Substitutions in a minibinder for PAP fibrillin

The target is PAP fibrillin from Leptolyngbyales: MNLNIEIRENLKQDLLNRTTTLGQQALLPTEKSELDGIVQQLEALNPTPLPLTPENRSLLLGDWKLLYASNGTVITRRLPGGIIIHAIWQTLSAAGEAALSATGNSEGIVASNGAELELPLLGRVQLQAQGHWQWQGKTQTATVAFDAFSLQATGLFQQAHWELPALHIPVLEGLRREAAWQTSYLDLDLRIGRGATGNLFVFARSPLPSISSQCHPGNTVI

The starting minibinder, our first baseline, is: MEKIIVELAAVLLNFIVFWSENPKFAKAAEKVLDKLQAEVGSDSSSSDDDDDDDDDDDYEKIFEKFKKLFEKIMKELEKELDEEEK

Predicted complex (target, then binder):
């Protein structure tokens, strides 16, 4: 019991140290990574096997910074090099209470996925993808669907005061798709997910407020 | 100016693909990106010589150009996704 906690904490520290050393390269890996082995060992020691239950909701919700994506982030295919990834994150929040009571909606989570990038000629932009998670029964796996996307130039031409209003883009009905997303590990400050394409996502809980203005665009359009 | 709008649309599309976790969606998006980038590449040298950005500081014009382009991209993506799902 206490040995497993020590092993888990040592694995978490190793993972955090490696992703810190890699920096942006952890989001754009070019080769098979030793990180996948550490992740698999952590998943075997998962202290929260049922992450989607009400008992674990406060542990699941919050702001999560992406530290590692095993298939990388697909941000720049055939674009000029030099894009800087300032942050990629996912904010999980409870579905609105009015919506739950009015419709008898099942348990649900609103997911706001974001990125802040620096583009060589344009400057700083912020991207958002908002969607929802739904699930049935006791499971680690949610069905995820997107509802809207948004784009905001937050530092156009390296001028911070040249911030434009966010552009809201609702998801076209013909493009609406669902995907499976497994939460394979969850504790107080670390979350691991596996997407339907086999991508591995490692998130660290992000402390407010040093990141909140960049990771909490949630008072913008849903 | 037109290159910047196209690059921004491509970045947004790549971001959407990253979170979609859907192989057919990703494949359809790659085809749309190929078409988009081929069009820019074929015209880039002549467009770069013109000073046609007198309205570039106009937020409403930039906003409308991007919206028009991205709506076209989304419609093309829907068409390609339907083909992938046959």
């Amino acid at each position: 019991m206490n040995l497993n906690i020590e092993i888990r904490e040592n694995l978490k520290q190793d993972l955090l140290n490696r992703t810190t050393t890699l920096g942006q390269q952890a989001l754009l890996p070019t080769e098979k990574s030793e990180l996948d082995g550490i992740v698999q060992q952590l998943e075997a020691l998962n202290p929260t096997p049922l992450p989607l239950t009400p008992e674990n909701r406060s542990l699941l919700l919050g702001d999560w910074k992406l530290l590692y994506a095993s298939n990388g982030t697909v941000i720049t295919r055939r674009l000029p090099g030099g894009i800087i990834i300032h942050a990629i994150w996912q904010t999980l929040s409870a579905a609105g209470e009015a919506a739950l009571s009015a419709t008898g909606n099942s348990e649900g989570i609103v997911a706001s996925n974001g990125a802040e990038l620096e583009l060589p000629l344009l400057g700083r932009v912020q991207l958002q993808a908002q969607g929802h998670w739904q699930w049935q029964g006791k499971t680690q796996t949610a069905t995820v669907a997107f509802d809207a996307f948004s784009l905001q130039a937050t530092g156009l031409f390296q001028q911070a005061h040249w911030e434009l209003p966010a552009l809201h883009i609702p998801v076209l009905e013909g493009l609406r798709r669902e995907a499976a997303w497994q939460t394979s590990y969850l504790d107080l400050d670390l979350r691991i997910g596996r997407g339907a394409t086999g991508n591995l996502f490692v998130f660290a809980r992000s402390p407010l407020p040093s990141i909140s203005s960049q990771c909490h665009p949630g008072n913008t359009v849903i | 100016m037109e290159k910047i709008i196209v690059e921004l649309a491509a970045v947004l599309l790549n971001f959407i693909v990253f979170w979609s976790e859907n192989p057919k969606f990703a494949k359809a998006a790659e085809k749309v990106l190929d078409k988009l980038q081929a069009e820019v590449g074929s015209d880039s040298s002549s467009s770069d010589d013109d000073d046609d950005d007198d309205d570039d500081d106009d937020y409403e014009k930039i906003f409308e150009k991007f919206k028009k382009l991205f709506e076209k991209i989304m419609k093309e993506l829907e068409k390609e996704l339907d083909e992938e799902e046959k």

All structures and binding effects here are computed, and none has been tested by experiment.

What happens with F to Y at binder position 18, where the first helix meets target L66, A69, T73 and F201? Predicted binding is weaker. The tyrosine keeps L66 and F201 but loses the others, and its hydroxyl, with no hydrogen bond to the target in this model, may be costly to bury.

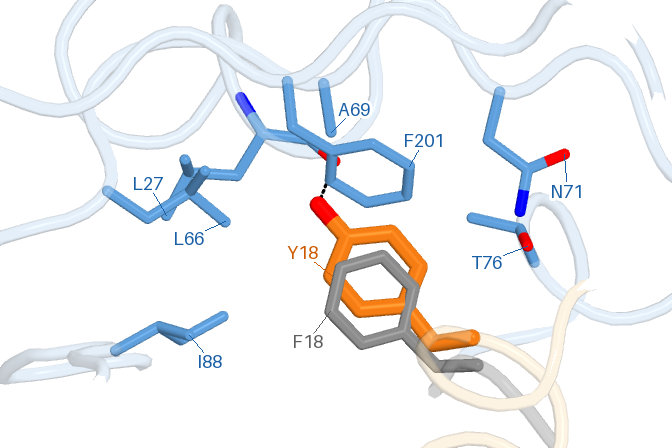
F to Y at position 18 near target L66, A69 and F201, with the old side chain gray, the new one orange and target residues blue. Only one of the repeated predictions is pictured each time, with dashes for its possible hydrogen bonds; some don't hold up in repeat predictions, and the text doesn't count them.

How about I to M at position 4 with L to K at position 12? The isoleucine rests on target L122, while the leucine grazes L127, S150, L151 and I169. Together they weaken predicted binding. M4 adds target L121 and K12 lies against L127 and L151, where a charge among leucines could be the problem.

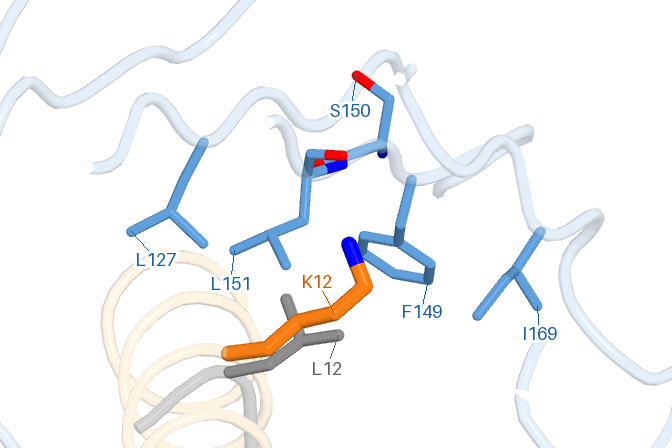
L to K at position 12, with target L127, L151 and I169.

Suppose we make F to D at position 18 and E to W at position 21? F18 sits in its largely nonpolar pocket, while E21, in the following loop, hydrogen-bonds to target A196 and T197. Predicted binding is far weaker. D18 turns to target T73 and V74, bonding to the V74 backbone, and W21 lies against A179, W181, G195 and F201. These gains probably cannot repay a vacated pocket and the glutamate's lost bonds.

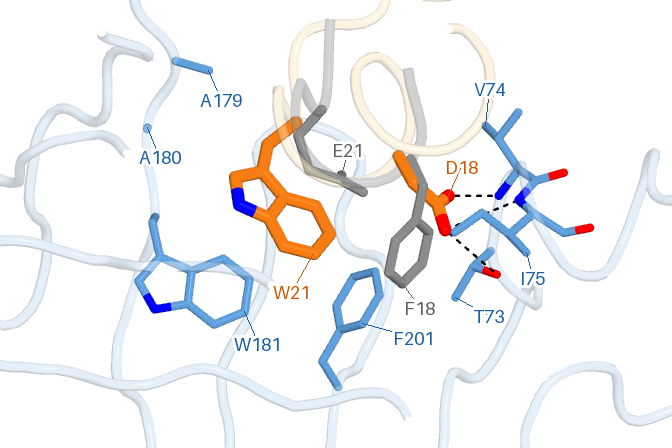
F to D at position 18 and E to W at position 21, with target T73, V74, W181 and F201.

Does F to L at position 25 matter, where the second helix brushes target L175 and R177? Predicted binding is essentially unchanged. The leucine only skims L175, suggesting that the ring contributes little.

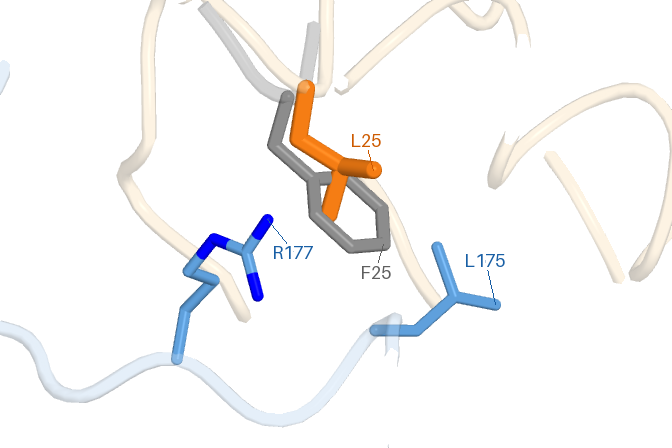
F to L at position 25, with target L175 and R177.

Next door, A26 has no lasting contact with the target, so what does A to R at position 26 do? Predicted binding is stronger, and this variant becomes the baseline. The arginine lightly touches target V74, T197 and N199, while binder F18 trades T73 for I88. Such small changes do not clearly explain the gain.

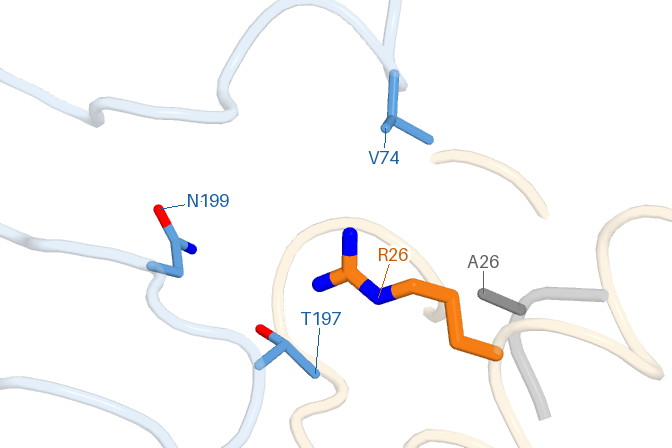
A to R at position 26, with target V74, T197 and N199.

What follows from L to N at position 8 with F to Y at position 70? L8 touches target L122 and L151, and F70, in the fourth helix, touches I169. The binder shifts, and predicted binding is much weaker. N8 lies among target L119, L121 and L122, while Y70 only grazes F149. An amide probably suits those leucines poorly, though either substitution could be responsible.

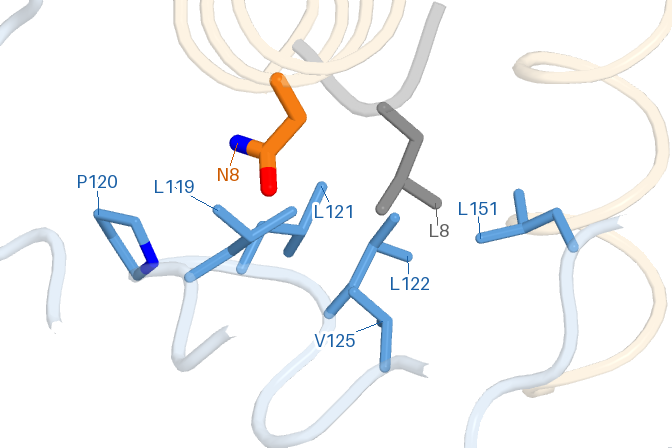
L to N at position 8, with target L119, L121, L122 and L151.

Now consider W to F at position 19 with E to A at position 30. The tryptophan nestles among target I88, N113, F146, F201 and F203, whereas the glutamate only brushes R78. How does the pair fare? Predicted binding weakens greatly. F19 gains target W181 but loses F201 and F203, and A30 makes no steady contact. The smaller ring may underfill the pocket, although a negative charge near R78 also disappears.

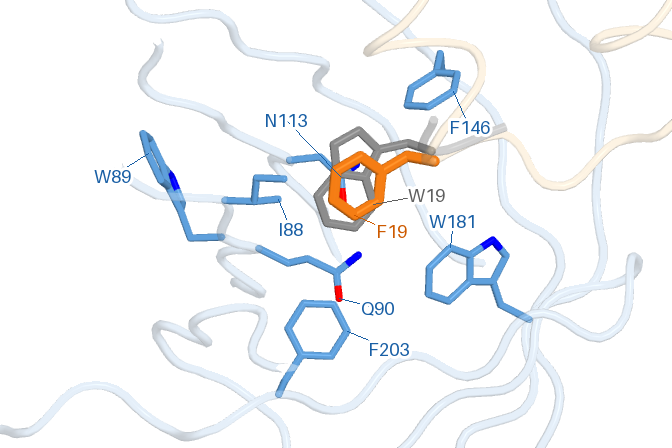
W to F at position 19, with target I88, F146, W181 and F203.

What about L to F at position 8 and E to F at position 21? L8 meets target L122 and L151, and E21 now hydrogen-bonds to T197 and N199. The variant has far weaker predicted binding. F8 exchanges target L151 for L119, V125 and L156, and F21 contacts A179, W181, G195 and F201. A phenyl ring cannot replace the glutamate's hydrogen bonds, which may account for some of the loss.

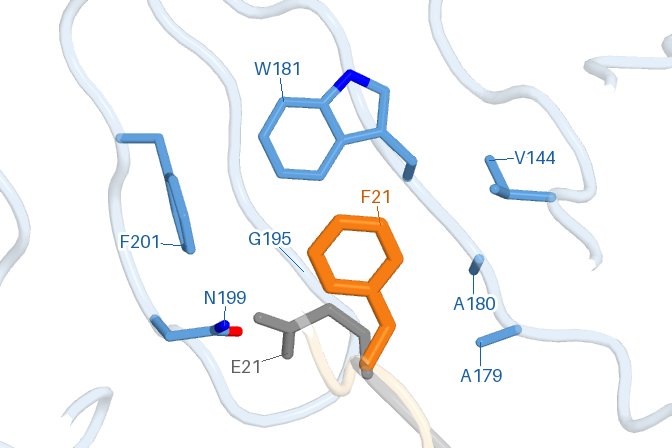
E to F at position 21, with target W181, G195 and F201.

And E to R at position 21 with E to D at position 85? E21 bonds to target T197 and N199, while E85 forms a salt bridge with R177. Binding is predicted to be weaker. D85 keeps the bridge, but R21 retains only target W181. Arginine donates hydrogen bonds, so it plausibly mismatches a loop that engages an acceptor.

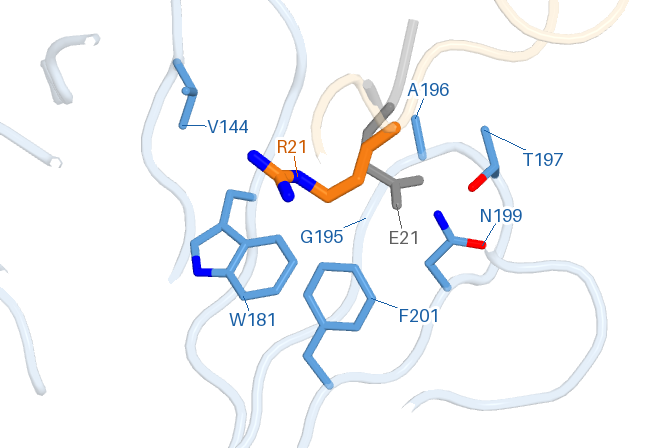
E to R at position 21, with target W181, T197 and N199.

Where do S to W at position 20 and L to V at position 33 lead? The loop serine grazes target F146, and the leucine leans on R78. Predicted binding comes out weaker. W20 reaches target F146, F149, V171 and R177, bonding to the R177 backbone, but V33 loses contact, and binder L12, F15 and F18 each give up some packing. The bulky ring may unsettle its neighbors, or the leucine may be missed.

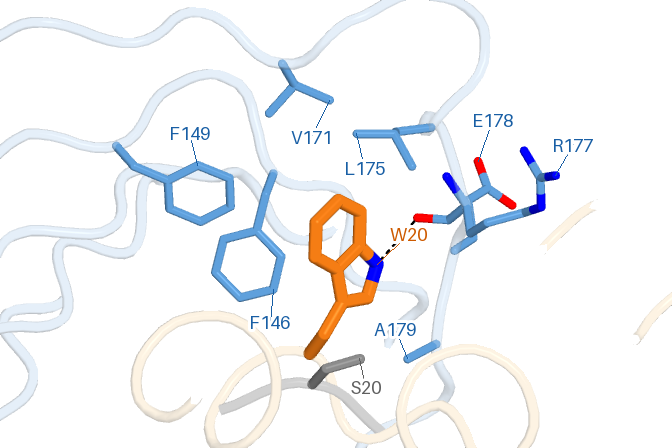
S to W at position 20, with target F146, F149, V171 and R177.

What does L to V at position 81 do, where the fourth helix rests against target R177? Predicted binding hardly moves. The valine meets target L175 instead and binder F25 picks up R177, so the changes may offset each other.

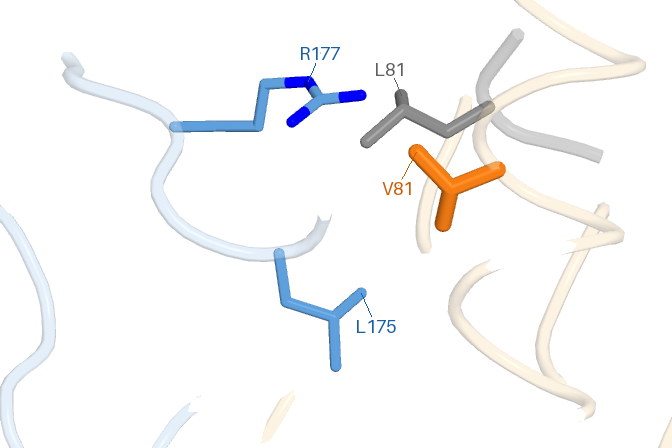
L to V at position 81, with target L175 and R177.

Take L to W at position 8, beside target L122 and L151, with E to K at position 78, beside G174 and L175. What would you expect? Predicted binding becomes far weaker as the binder shifts position. W8 meets target L119, L121 and L122 and bonds to the P120 backbone, while K78 merely skims L172. Like asparagine and phenylalanine here, tryptophan loses L151, hinting that leucine's shape matters, though each came with another substitution.

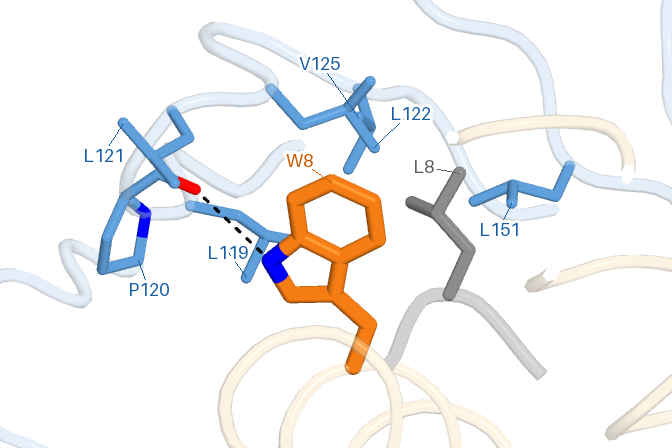
L to W at position 8, with target P120, L122 and L151.

What of V to T at position 11 with E to D at position 21? The valine lies among target L79, L119 and L127, and the glutamate bonds to T197 and N199. The result is weaker predicted binding. D21 preserves those bonds and adds one to A196, whereas T11 only brushes its neighbors. That points, without proof, to a hydroxyl being unwelcome among the leucines.

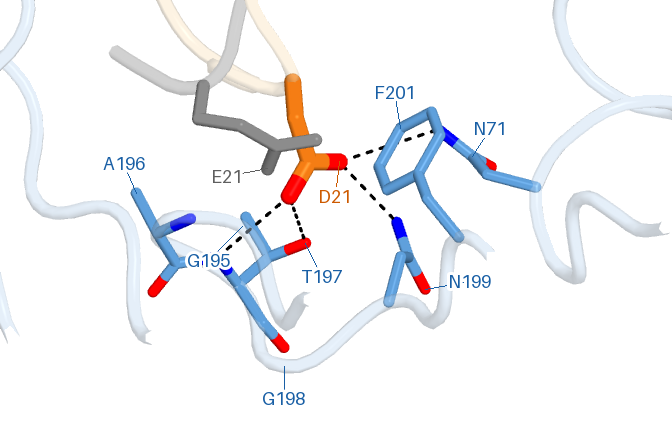
E to D at position 21, with target A196, T197 and N199.

What if F to Y at position 18 comes with F to T at position 70? In this baseline F18 touches target L66, A69, G72, I75, I88 and F201, and F70 touches I169. Predicted binding is stronger, and both substitutions enter the baseline. Y18 keeps most of the pocket, adds target L28 and hydrogen-bonds to the L27 backbone, while T70 contacts L167 and I169. A satisfied hydroxyl could explain the contrast with the earlier tyrosine, but R26 and T70 are now present too, so tyrosine alone cannot take the credit.

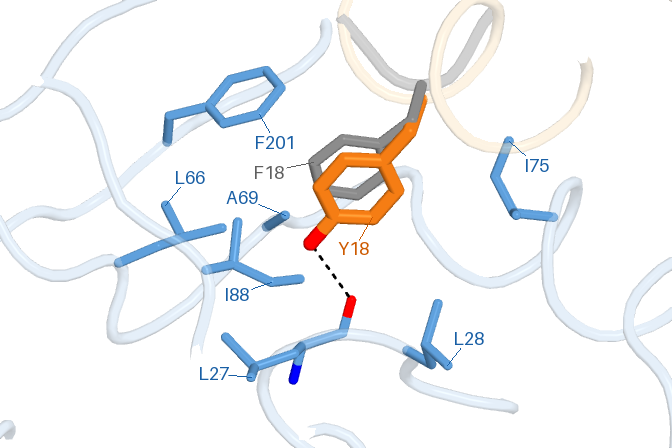
F to Y at position 18, with target L27, L28, L66 and F201.

How does P to A at position 23 fare, where the second helix touches target T197? Predicted binding stays about level. The alanine scarcely reaches T197, so that contact seems dispensable.

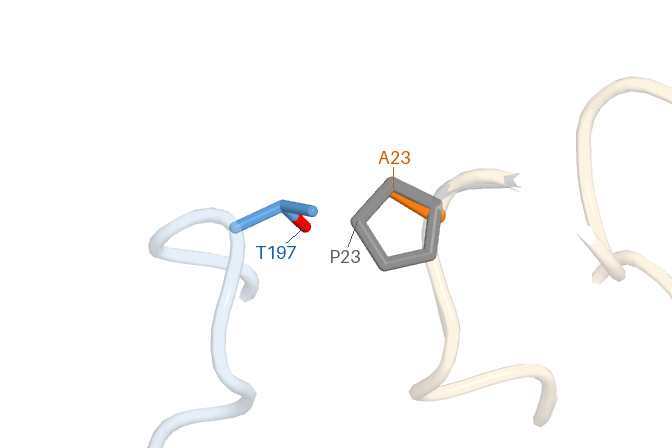
P to A at position 23, with target T197.

What comes of R to E at position 26 with E to D at position 85? R26 now rests on target T197, and E85 pairs with R177. Predicted binding weakens. D85 again holds the salt bridge, but E26 leaves T197 and only grazes I75, and binder E21 loses its bond to A196. The arginine may help seat that target loop.

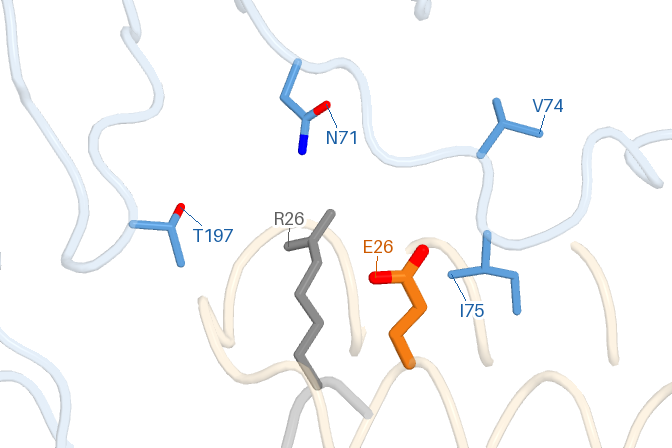
R to E at position 26, with target I75 and T197.

And R to E at position 26 with Q to W at position 37? R26 lies against target T197, while Q37 touches R78 and bonds to its backbone. Here too, predicted binding is weaker. E26 forms a salt bridge with target R77, but W37 only brushes R78, and binder Y18 loses its bond to L27. The new charge pair apparently cannot cover the losses.

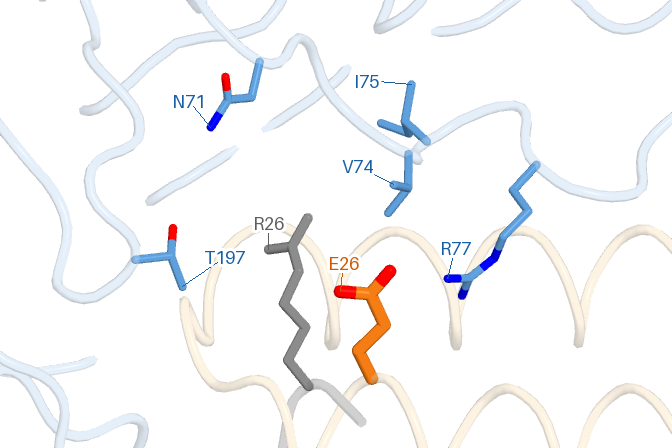
R to E at position 26, with target R77 and T197.

What happens with F to Q at position 63, where the fourth helix covers target L164, P165, A166 and L167? Predicted binding is far weaker. The glutamine keeps only P165, and binder K67 loses L167. This nonpolar stretch probably needs a broad hydrophobic partner.

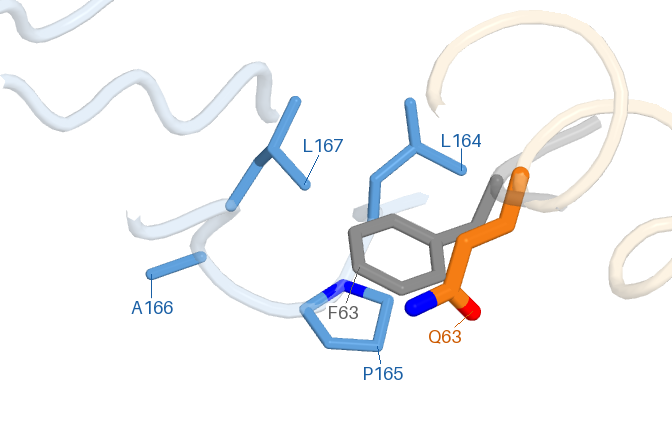
F to Q at position 63, with target L164, P165, A166 and L167.

The best design overall carries A to R at position 26, F to Y at position 18 and F to T at position 70. Its modeled interface is confident, and its predicted binding is far stronger than that of the start.

Its sequence is: MEKIIVELAAVLLNFIVYWSENPKFRKAAEKVLDKLQAEVGSDSSSSDDDDDDDDDDDYEKIFEKFKKLTEKIMKELEKELDEEEK

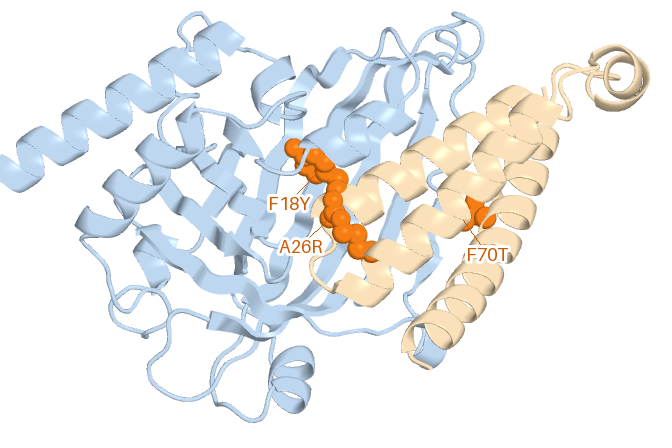
The final complex, with the target pale blue, the binder pale orange and side chains that differ from the start as orange spheres.

So what does this target want? The predictions favor a hydrophobic first helix, with binder L8 and V11 against the target's leucines, F15 against L127 and its neighbors, and W19 in the pocket around F146 and F203. Position 18 suits an aromatic ring, with tyrosine favored alongside R26 and T70, where it reaches the target's L27 backbone. An acidic side chain at position 21 bonds to target T197 and N199, and arginine is preferred at position 26. The fourth helix benefits from F63 over target L164 to L167, while positions 23, 25 and 81 tolerate the smaller residues tried.

The clearest thing to avoid is swapping the ring at position 63 for a polar side chain. With less certainty, since the substitutions came in pairs, the predictions also disfavor polar residues at positions 8, 11 and 12, large rings at 8 and 20, a smaller ring at 19, an aromatic or basic residue at 21, and an acidic one at 18 or 26.